User: What chemical problem does this site on deoxyuridine 5'-triphosphate nucleotidohydrolase from Hamiltosporidium pose for an antibody?

The target sequence is: MTYTIKKIHHDAKVPHRQTSGSAGYDLYTCTSGKIAPETTAFIHTGILLEVPYLTLILPRSGLASKHLIDVSGEYIPPNKLQEIVVCVTNYGKEEFIYNVNDRIAQMVFTFCN

The starting Fv, heavy and light variable domains, is: VH: QVQLVQSGAEVKKPGSSVKVSCKASGGSIRNDLVSWVRQAPGQGLEWMGWILPIVSKTNYAQKFQGRVIITADESSNTAYMELNSLKSEDTAVYYCAKEPESDPSKKVQDPDTWLAIWGQGTMVTVSS VL: DIVLTQTPLSLPVSLGDQASISCRSSQSLENTEGESLFHWYLQKPGQSPKLLIYKVSNRFSGVPDRFSGSGSGTDFTLKISRVEAEDLGVYFCSQVDPYLRVTFGAGTKLELK

Structure prediction before any mutation:
């Protein structure tokens, strides 16, 4: 079994493995936008992913500590091509601004059979 | 090789709808963008939209938003384009076209979007 | 939306001539990786369009090497080094925007003098 990443946005960026020895891969937004205080937005990565592993979408610690934003935990079932969309809630008092290819979440593969 | 075969010519009255089919053989449409392009007599090419069947995702040209519906049936390997509220200006040849078949050995598949494979076209005539 | 302007709209030639067709985009077609999703098609009388050149300069399978594409940013050119009778027809440029939406130029009719 191999994995597949299909881009469906021309500015989509392939998830990159963190160099810290973590099992996480950075997820990048393919668009720019704003999230008002106390609101939730769905941020598109512009990619479809199919892997033989259960995949978890998790927050990045830097965003939580600096901007008071939360990424809702989700999982992506194995062996099905699905679009990766990140659900982000701004708990801060200021507008959260993101730009094309900013890192907005991470994903971790689990080795569940 | 993948081949696209479209349904036959149609004559329609203004205000009605048309649904054109595009059946693929020699490969699946499941993982590839299937586009619809029309050409009025003596005119250029006009992209209407595409579908990515595996996730049922569509994208429509602004001009056709609200009037066009593009669908796919994976079991019959067929894409469909339905155009509603027809006007005489909608008289055209309607083509389906698709990007090259994805290479399953590649880990990262870029959007190819160049329309390598074209159907034969379906003439739709809208007249009272 | 992105507008493609082809020039000339009609190009009379003699067989054996060199031909050059221009296509200008209303905005840069480069994505964040520097790639341009810009393509050329030929439609012969009574036929469906056929792909000639994809991604600016890549000849599609079966396209003779007398066809060449070039350009970047907003300006793109298709050249035919020696026109043959089978090359007559209408040439369309095409672009793909970040959301994979397609636009065609108005076409250039290559015809005998």
């Amino acid at each position: 079994m191999t994995y597949t990443i299909k881009k469906i946005h021309h500015d989509a960026k392939v998830p990159h493995r963190q160099t810290s020895g973590s099992a996480g891969y950075d997820l990048y937004t393919c668009t720019s936008g704003k999230i008002a205080p106390e609101t939730t937005a769905f941020i598109h990565t512009g990619i479809l992913l199919e892997v033989p592993y259960l995949t978890l979408i998790l927050p990045r610690s830097g965003l939580a500590s600096k901007h008071l934003i939360d990424v809702s935990g989700e999982y992506i079932p194995p062996n099905k091509l699905q679009e990766i969309v990140v659900c982000v809630t701004n708990y801060g008092k200021e507008e959260f601004i993101y730009n094309v290819n900013d890192r907005i979440a991470q994903m971790v593969f689990t080795f569940c059979n | 090789q993948v081949q696209l075969v479209q349904s036959g010519a149609e004559v329609k009255k203004p205000g009605s709808s048309v649904k054109v089919s595009c059946k693929a053989s020699g490969g699946s449409i499941r993982n590839d963008l299937v586009s619809w392009v029309r050409q009025a007599p003596g005119q250029g090419l006009e992209w209407m939209g595409w579908i990515l069947p595996i996730v049922s995702k569509t994208n429509y040209a602004q001009k056709f938003q609200g009037r066009v519906i593009i669908t796919a049936d994976e079991s019959s390997n067929t894409a469909y384009m339905e155009l509603n509220s027809l006007k005489s200006e909608d008289t055209a040849v309607y083509y389906c076209a698709k990007e090259p078949e994805s290479d399953p050995s590649k880990k990262v598949q870029d959007p190819d979007t160049w329309l390598a494979i074209w159907g034969q076209g379906t003439m739709v005539t809208v007249s009272s | 939306d992105i507008v493609l302007t082809q020039t000339p709209l009609s190009l009379p030639v003699s067989l054996g001539d060199q031909a050059s067709i221009s296509c200008r985009s209303s905005q840069s077609l480069e994505n964040t990786e520097g790639e341009s999703l810009f393509h050329w098609y030929l439609q012969k009388p009574g036929q469906s369009p056929k792909l000639l050149i994809y991604k600016v300069s890549n000849r599609f399978s079966g396209v003779p090497d007398r066809f060449s594409g070039s350009g970047s940013g907003t300006d793109f050119t298709l050249k035919i080094s020696r026109v043959e009778a089978e090359d007559l027809g209408v040439y369309f440029c095409s672009q793909v925007d970040p959301y994979l939406r397609v636009t065609f130029g108005a076409g250039t009719k290559l015809e005998l003098k």

Reply: The site mixes charge, hydrophobic surface and exposed backbone. On the target, a strand carrying I5, K6 and K7 runs into a loop of I8, H9, H10 and D11, so a binder must accommodate lysines and histidines right beside greasy side chains. At the start, heavy CDR3 hydrogen-bonds along that strand while light CDR1 and CDR3 meet the loop. Numbering is sequential along each chain. All structures and outcomes here are model predictions, untested by experiment.

User: What happens with light E30H/L100R?

Reply: The candidate ranks level with the start, which stays in place. Light R100 gives up the leucine's contact with target I8, instead hydrogen-bonding to the K7 backbone and lying against H10. Meanwhile, heavy E99 loses its salt bridge to target K6, so gains and losses may cancel. Neither residue at light 30 engages the target.

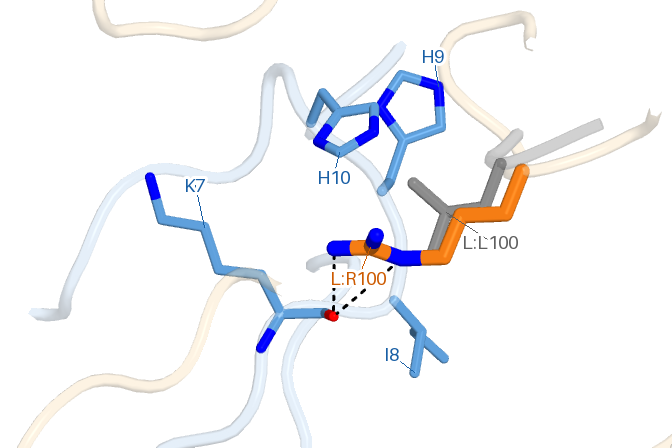
Light L100R near target K7, I8, H9 and H10, with the old side chain gray, the new one orange and target residues blue. Here and below, any dashes link polar atoms that lie close in one sampled model; only those that persist from model to model count as bonds in the text.

User: And heavy K57R with light V96T?

Reply: These replacements are predicted to be harmless but bring no gain, and are not kept. In heavy CDR2, R57 trades contact with target I8 for a salt bridge to E83. Light 96 loses only a glancing touch on target H10.

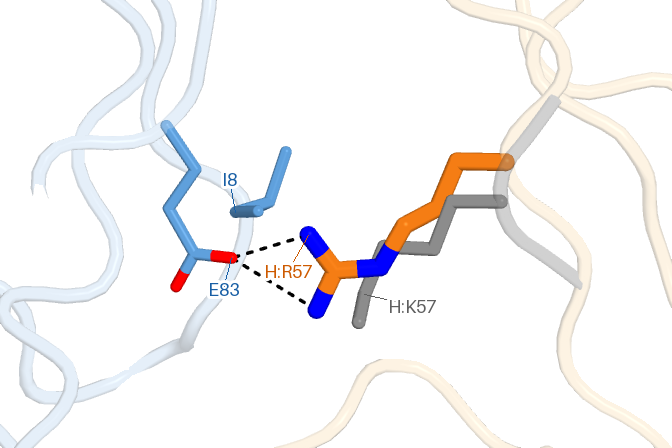
Heavy K57R with target I8 and E83.

User: How does heavy K107D/P111D fare?

Reply: It scores far below the start, and no reliable bound arrangement emerges. Heavy K107 had rested on target Y3 and bonded backbone to backbone with I5, while heavy P111 lay against K7. Short, charged aspartates probably replace those hydrocarbon surfaces poorly, though either could be responsible.

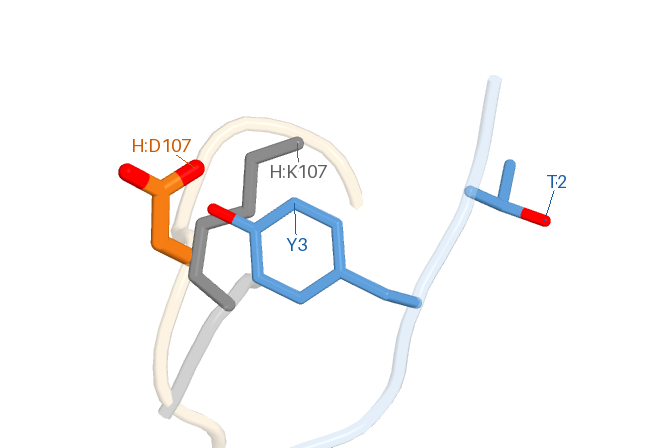
Heavy K107D beside target T2 and Y3.

User: What about heavy N31L with light E33D?

Reply: The ranking is essentially unchanged, so the start remains. Heavy L31 keeps the hydrogen bond to target K6, which uses the binder's backbone. Light D33, shorter than glutamate, loses the salt bridge to target K7, suggesting that this bridge is dispensable here.

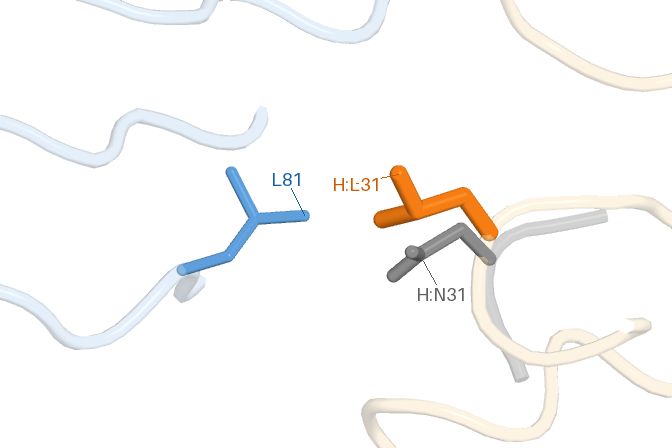
Heavy N31L near target L81.

User: What does heavy N31D with light P98G do?

Reply: It is predicted to stabilize the complex and becomes the best design so far. Light G98 keeps the backbone pairing with target H10 and adds hydrogen bonds from its own backbone to H9 and H10. Light T32 also gains a bond to target N101, while heavy D31 now only grazes K6. Glycine's flexibility may let light CDR3 fit the histidines more closely, but the two replacements are not separated.

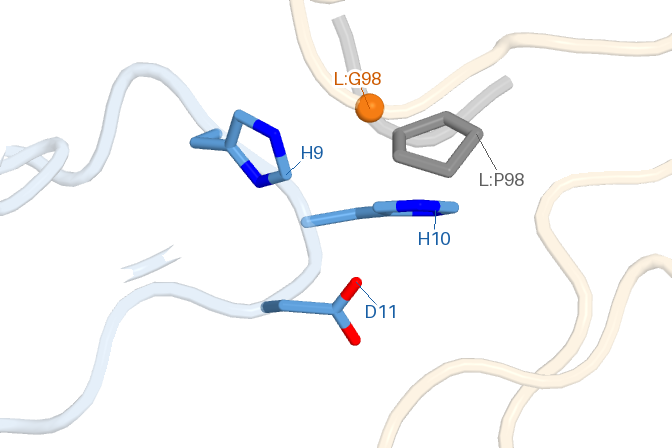
Light P98G with target H9, H10 and D11.

User: Building on that, what about heavy L52F with light N31K?

Reply: This candidate ranks far lower than the best design so far, with no dependable placement on the target. Heavy L52 had leaned on target K6, and light N31 had hydrogen-bonded to the H10 backbone. Phenylalanine may crowd the first spot, and lysine may be too long for the second.

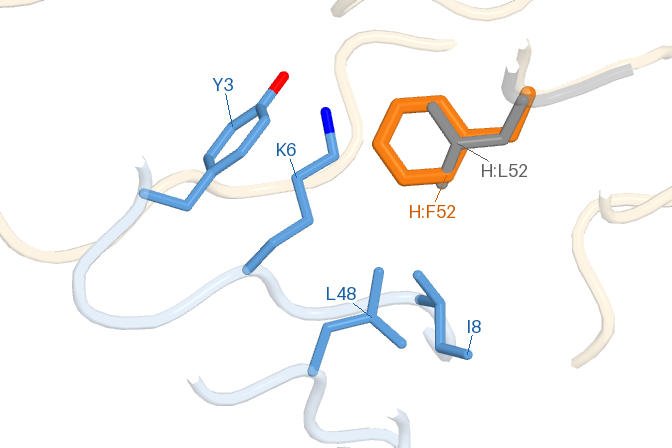
Heavy L52F among target Y3, K6, I8 and L48.

User: And heavy L52D with light T32Q?

Reply: The pair is predicted to be very harmful, and the binding geometry is again uncertain. It removes heavy L52 from target K6, and light T32 from its niche among target D11, V100 and N101. Aspartate near lysine sounds attractive, but leucine may be covering the lysine's hydrocarbon stem. The longer glutamine could equally be at fault.

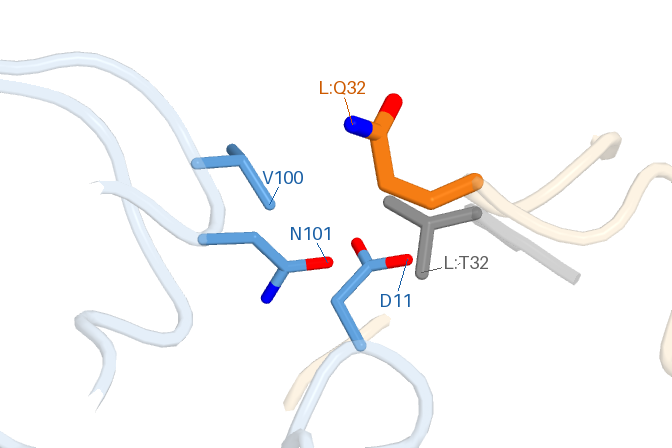
Light T32Q with target D11, V100 and N101.

User: How about heavy D110E with light R101S?

Reply: It scores above the best design so far and takes its place. Heavy E110 keeps the salt bridge to target K7 and also lies along that side chain, plausibly thanks to its extra methylene. Light E33 bridges to K7 as well. Light 101 has no persistent target contact either way, though removing a positive charge could help indirectly.

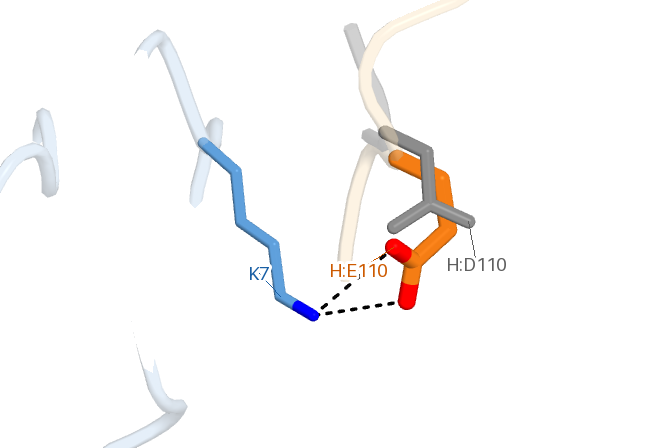
Heavy D110E with target K7.

User: What follows from heavy E99L with light L100D?

Reply: These are predicted to destabilize the complex severely, leaving no trustworthy docked structure. Heavy E99 had formed a salt bridge with target K6, which leucine cannot do. Light L100 had covered target I8, H9 and H10, where aspartate would likely bury a charge. Either mismatch could account for the result.

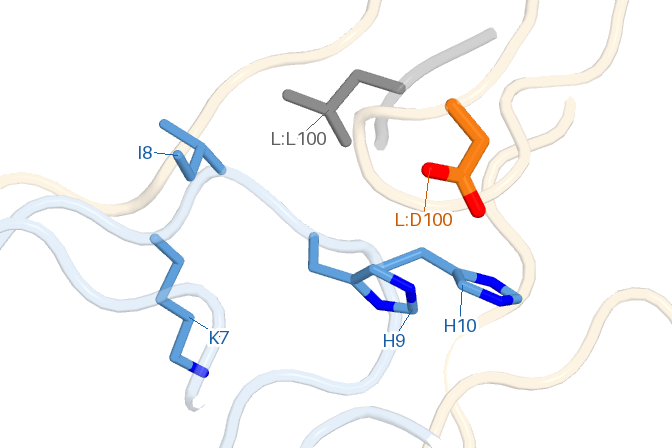
Light L100D laid onto the earlier design's pose, with target K7, I8, H9 and H10.

User: What about heavy T113N/W114P?

Reply: The candidate ranks higher and is carried forward as the best design so far. Neither position holds onto the target before or after, so direct contacts do not explain the gain. Nearby heavy P111 newly reaches target H9 and H10, which suggests that the replacements reshape heavy CDR3.

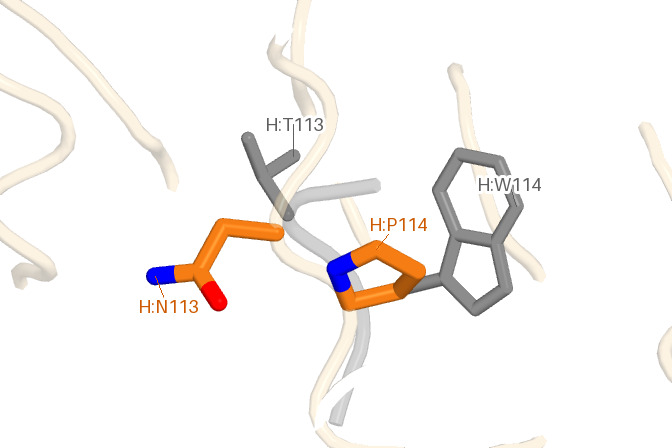
Heavy T113N/W114P, with no target residue close enough to be drawn.

User: And light E33S/Y99L?

Reply: It scores below the best design so far. Light S33 loses the salt bridge to target K7. Light Y99 had nestled against target I8, H9 and H44 and hydrogen-bonded to H44, whereas leucine merely brushes H9. Since an earlier candidate lost the same bridge without penalty, the missing tyrosine is the likelier cause.

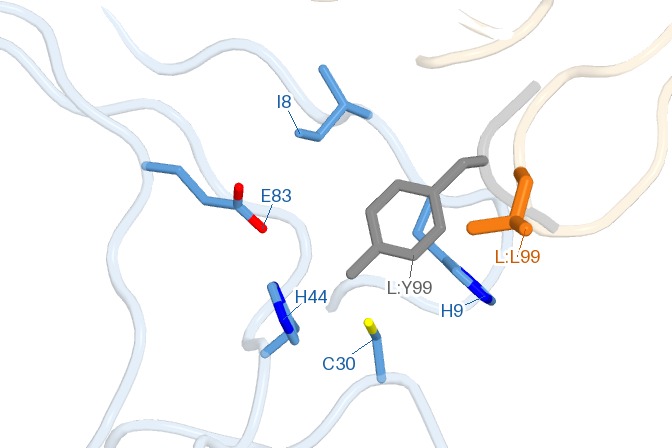
Light Y99L with target I8, H9, C30, H44 and E83.

User: How does heavy Q109M with light T32R do?

Reply: The combination is predicted to be harmful. Heavy M109 preserves the backbone pairing with target I5 and K7 but loses glutamine's hydrogen bond to K6. Light R32 stays against target D11 and V100 but lets go of N101. Each sheds a polar contact, so both may contribute.

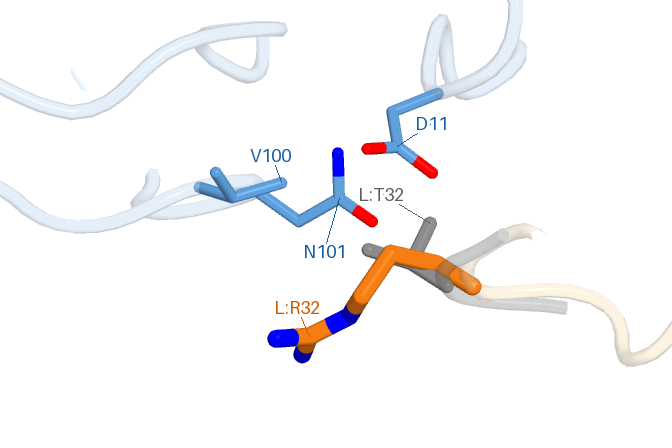
Light T32R with target D11, V100 and N101.

User: What about heavy V108I with light N31H?

Reply: This one ranks lower than the best design so far. Heavy I108 meets target I5 and V14 just as valine does. Light H31 keeps the bond to the target H10 backbone and adds contact with that residue, but neighboring light T32 loses its hold on D11. The larger ring may displace light CDR1.

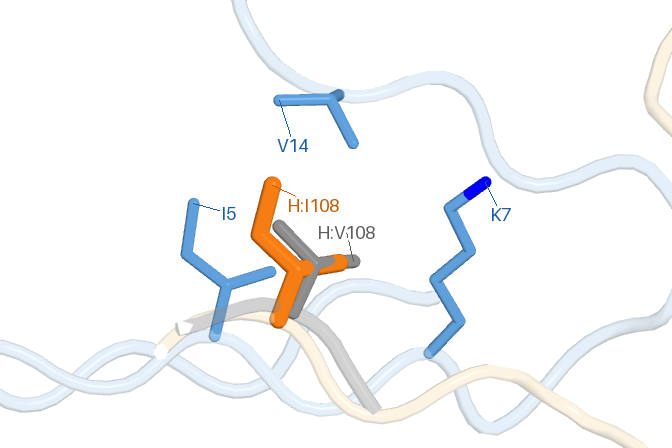
Heavy V108I with target I5, K7 and V14.

User: And heavy K57W with light N31Y?

Reply: It scores far below the best design so far, without a credible bound position. By this stage heavy K57 both touches target I8 and forms a salt bridge with E83, a bridge tryptophan cannot make. Tyrosine puts a bulky ring where light N31 bonds to the target H10 backbone, which may add crowding.

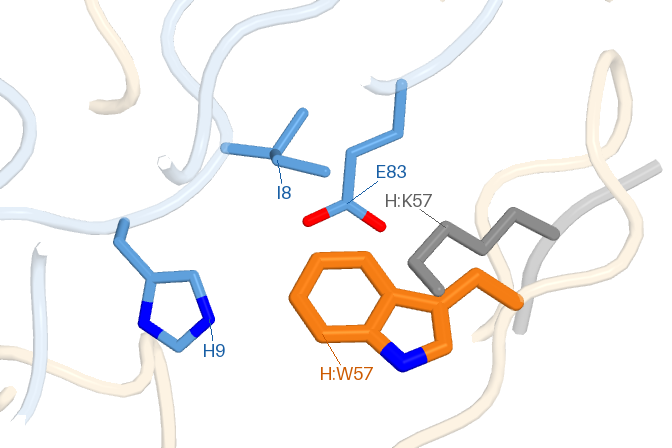
Heavy K57W with target I8, H9 and E83.

User: What comes of heavy D31V with light Y99N?

Reply: The prediction is a large destabilization of the complex. Heavy V31 restores a backbone hydrogen bond to target K6, but light N99 only skims H9, abandoning I8 and H44. As with leucine at light 99, the smaller side chain appears unable to span the surface that tyrosine covers.

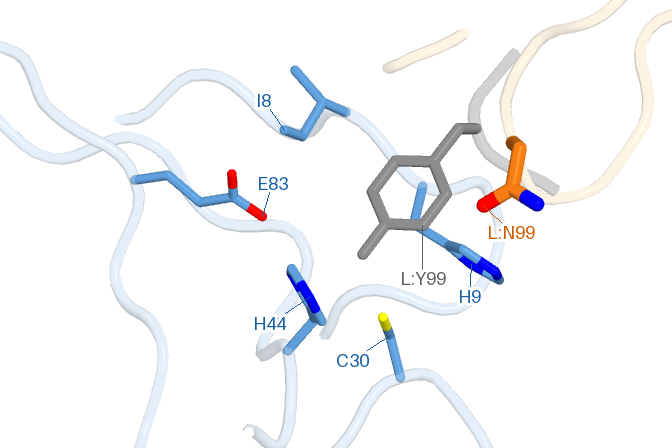
Light Y99N with target I8, H9, C30, H44 and E83.

User: How about light G98E/L100I?

Reply: It ranks far lower than the best design so far. Light E98 retains the backbone pairing with target H10 and presses against both H9 and H10, while light I100 keeps I8 but loses H9. Light N31 and T32 also lose hydrogen bonds to target H10 and N101, respectively. Added bulk or altered branching may shift the light loops.

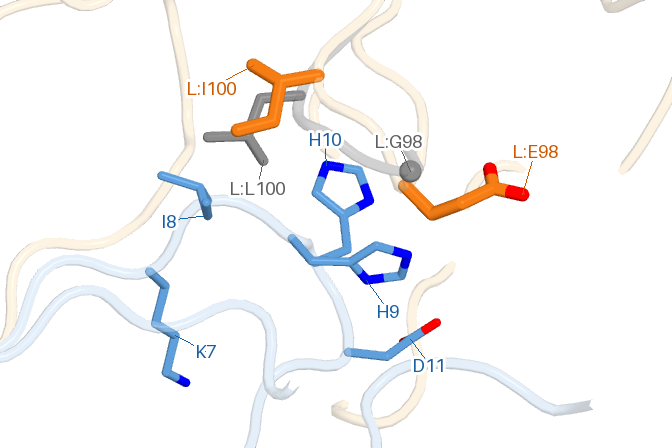
Light G98E/L100I with target K7, I8, H9, H10 and D11.

User: And heavy D31N/P111I?

Reply: These are predicted to be harmful, so the best design so far stands. Heavy N31 recovers its backbone bond to target K6. However, proline at heavy 111 had fitted against target K7, H9 and H10, and isoleucine only skirts K7 and I8. Heavy L52 and E99 also lose target K6, perhaps because the loop moves without proline's rigid ring.

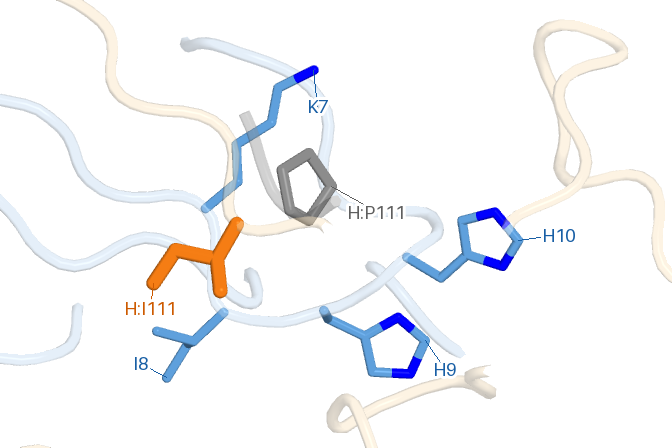
Heavy P111I with target K7, I8, H9 and H10.

User: Which design comes out best overall?

Reply: The one carrying heavy N31D/D110E/T113N/W114P and light P98G/R101S. It ranks far higher than the start, and its predicted interface is confident.

Its sequence is: VH: QVQLVQSGAEVKKPGSSVKVSCKASGGSIRDDLVSWVRQAPGQGLEWMGWILPIVSKTNYAQKFQGRVIITADESSNTAYMELNSLKSEDTAVYYCAKEPESDPSKKVQEPDNPLAIWGQGTMVTVSS VL: DIVLTQTPLSLPVSLGDQASISCRSSQSLENTEGESLFHWYLQKPGQSPKLLIYKVSNRFSGVPDRFSGSGSGTDFTLKISRVEAEDLGVYFCSQVDGYLSVTFGAGTKLELK

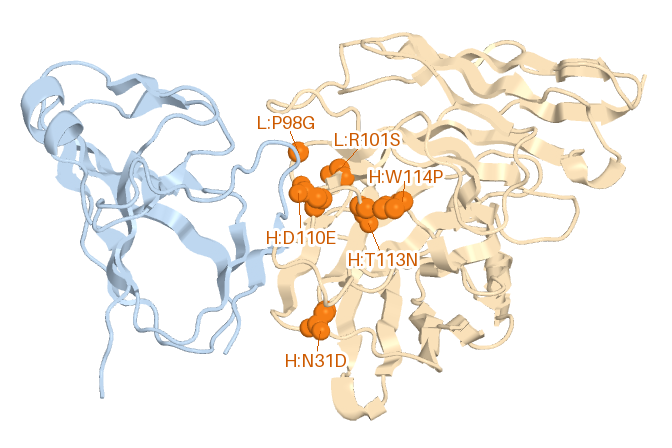
The whole final complex, with the target pale blue, the binder pale orange and side chains that differ from the start as orange spheres.

User: So what does this target want from a binder?

Reply: The predictions favor a heavy CDR3 that pairs with the backbone of target I5 and K7 through K107 and Q109, with a compact hydrophobic V108 over target I5 and V14. The target lysines suit both charge and hydrocarbon cover: heavy E99, Q109 and L52 for K6, and heavy E110 and P111 for K7. Heavy 57 suits a long positive side chain near target E83.

Around target I8, H9 and H10, the favored light chain has a small N31, a flexible G98, an aromatic Y99 that also bonds to target H44, and leucine at 100, although arginine there appears tolerated. Light T32 supplies a small polar group for target D11 and N101.

The predictions argue against enlarging light 31, 32 or 98, shrinking light 99, replacing heavy P111, or putting aspartate where hydrocarbon meets the target. Because every candidate pairs two replacements, these preferences for individual positions remain inferences.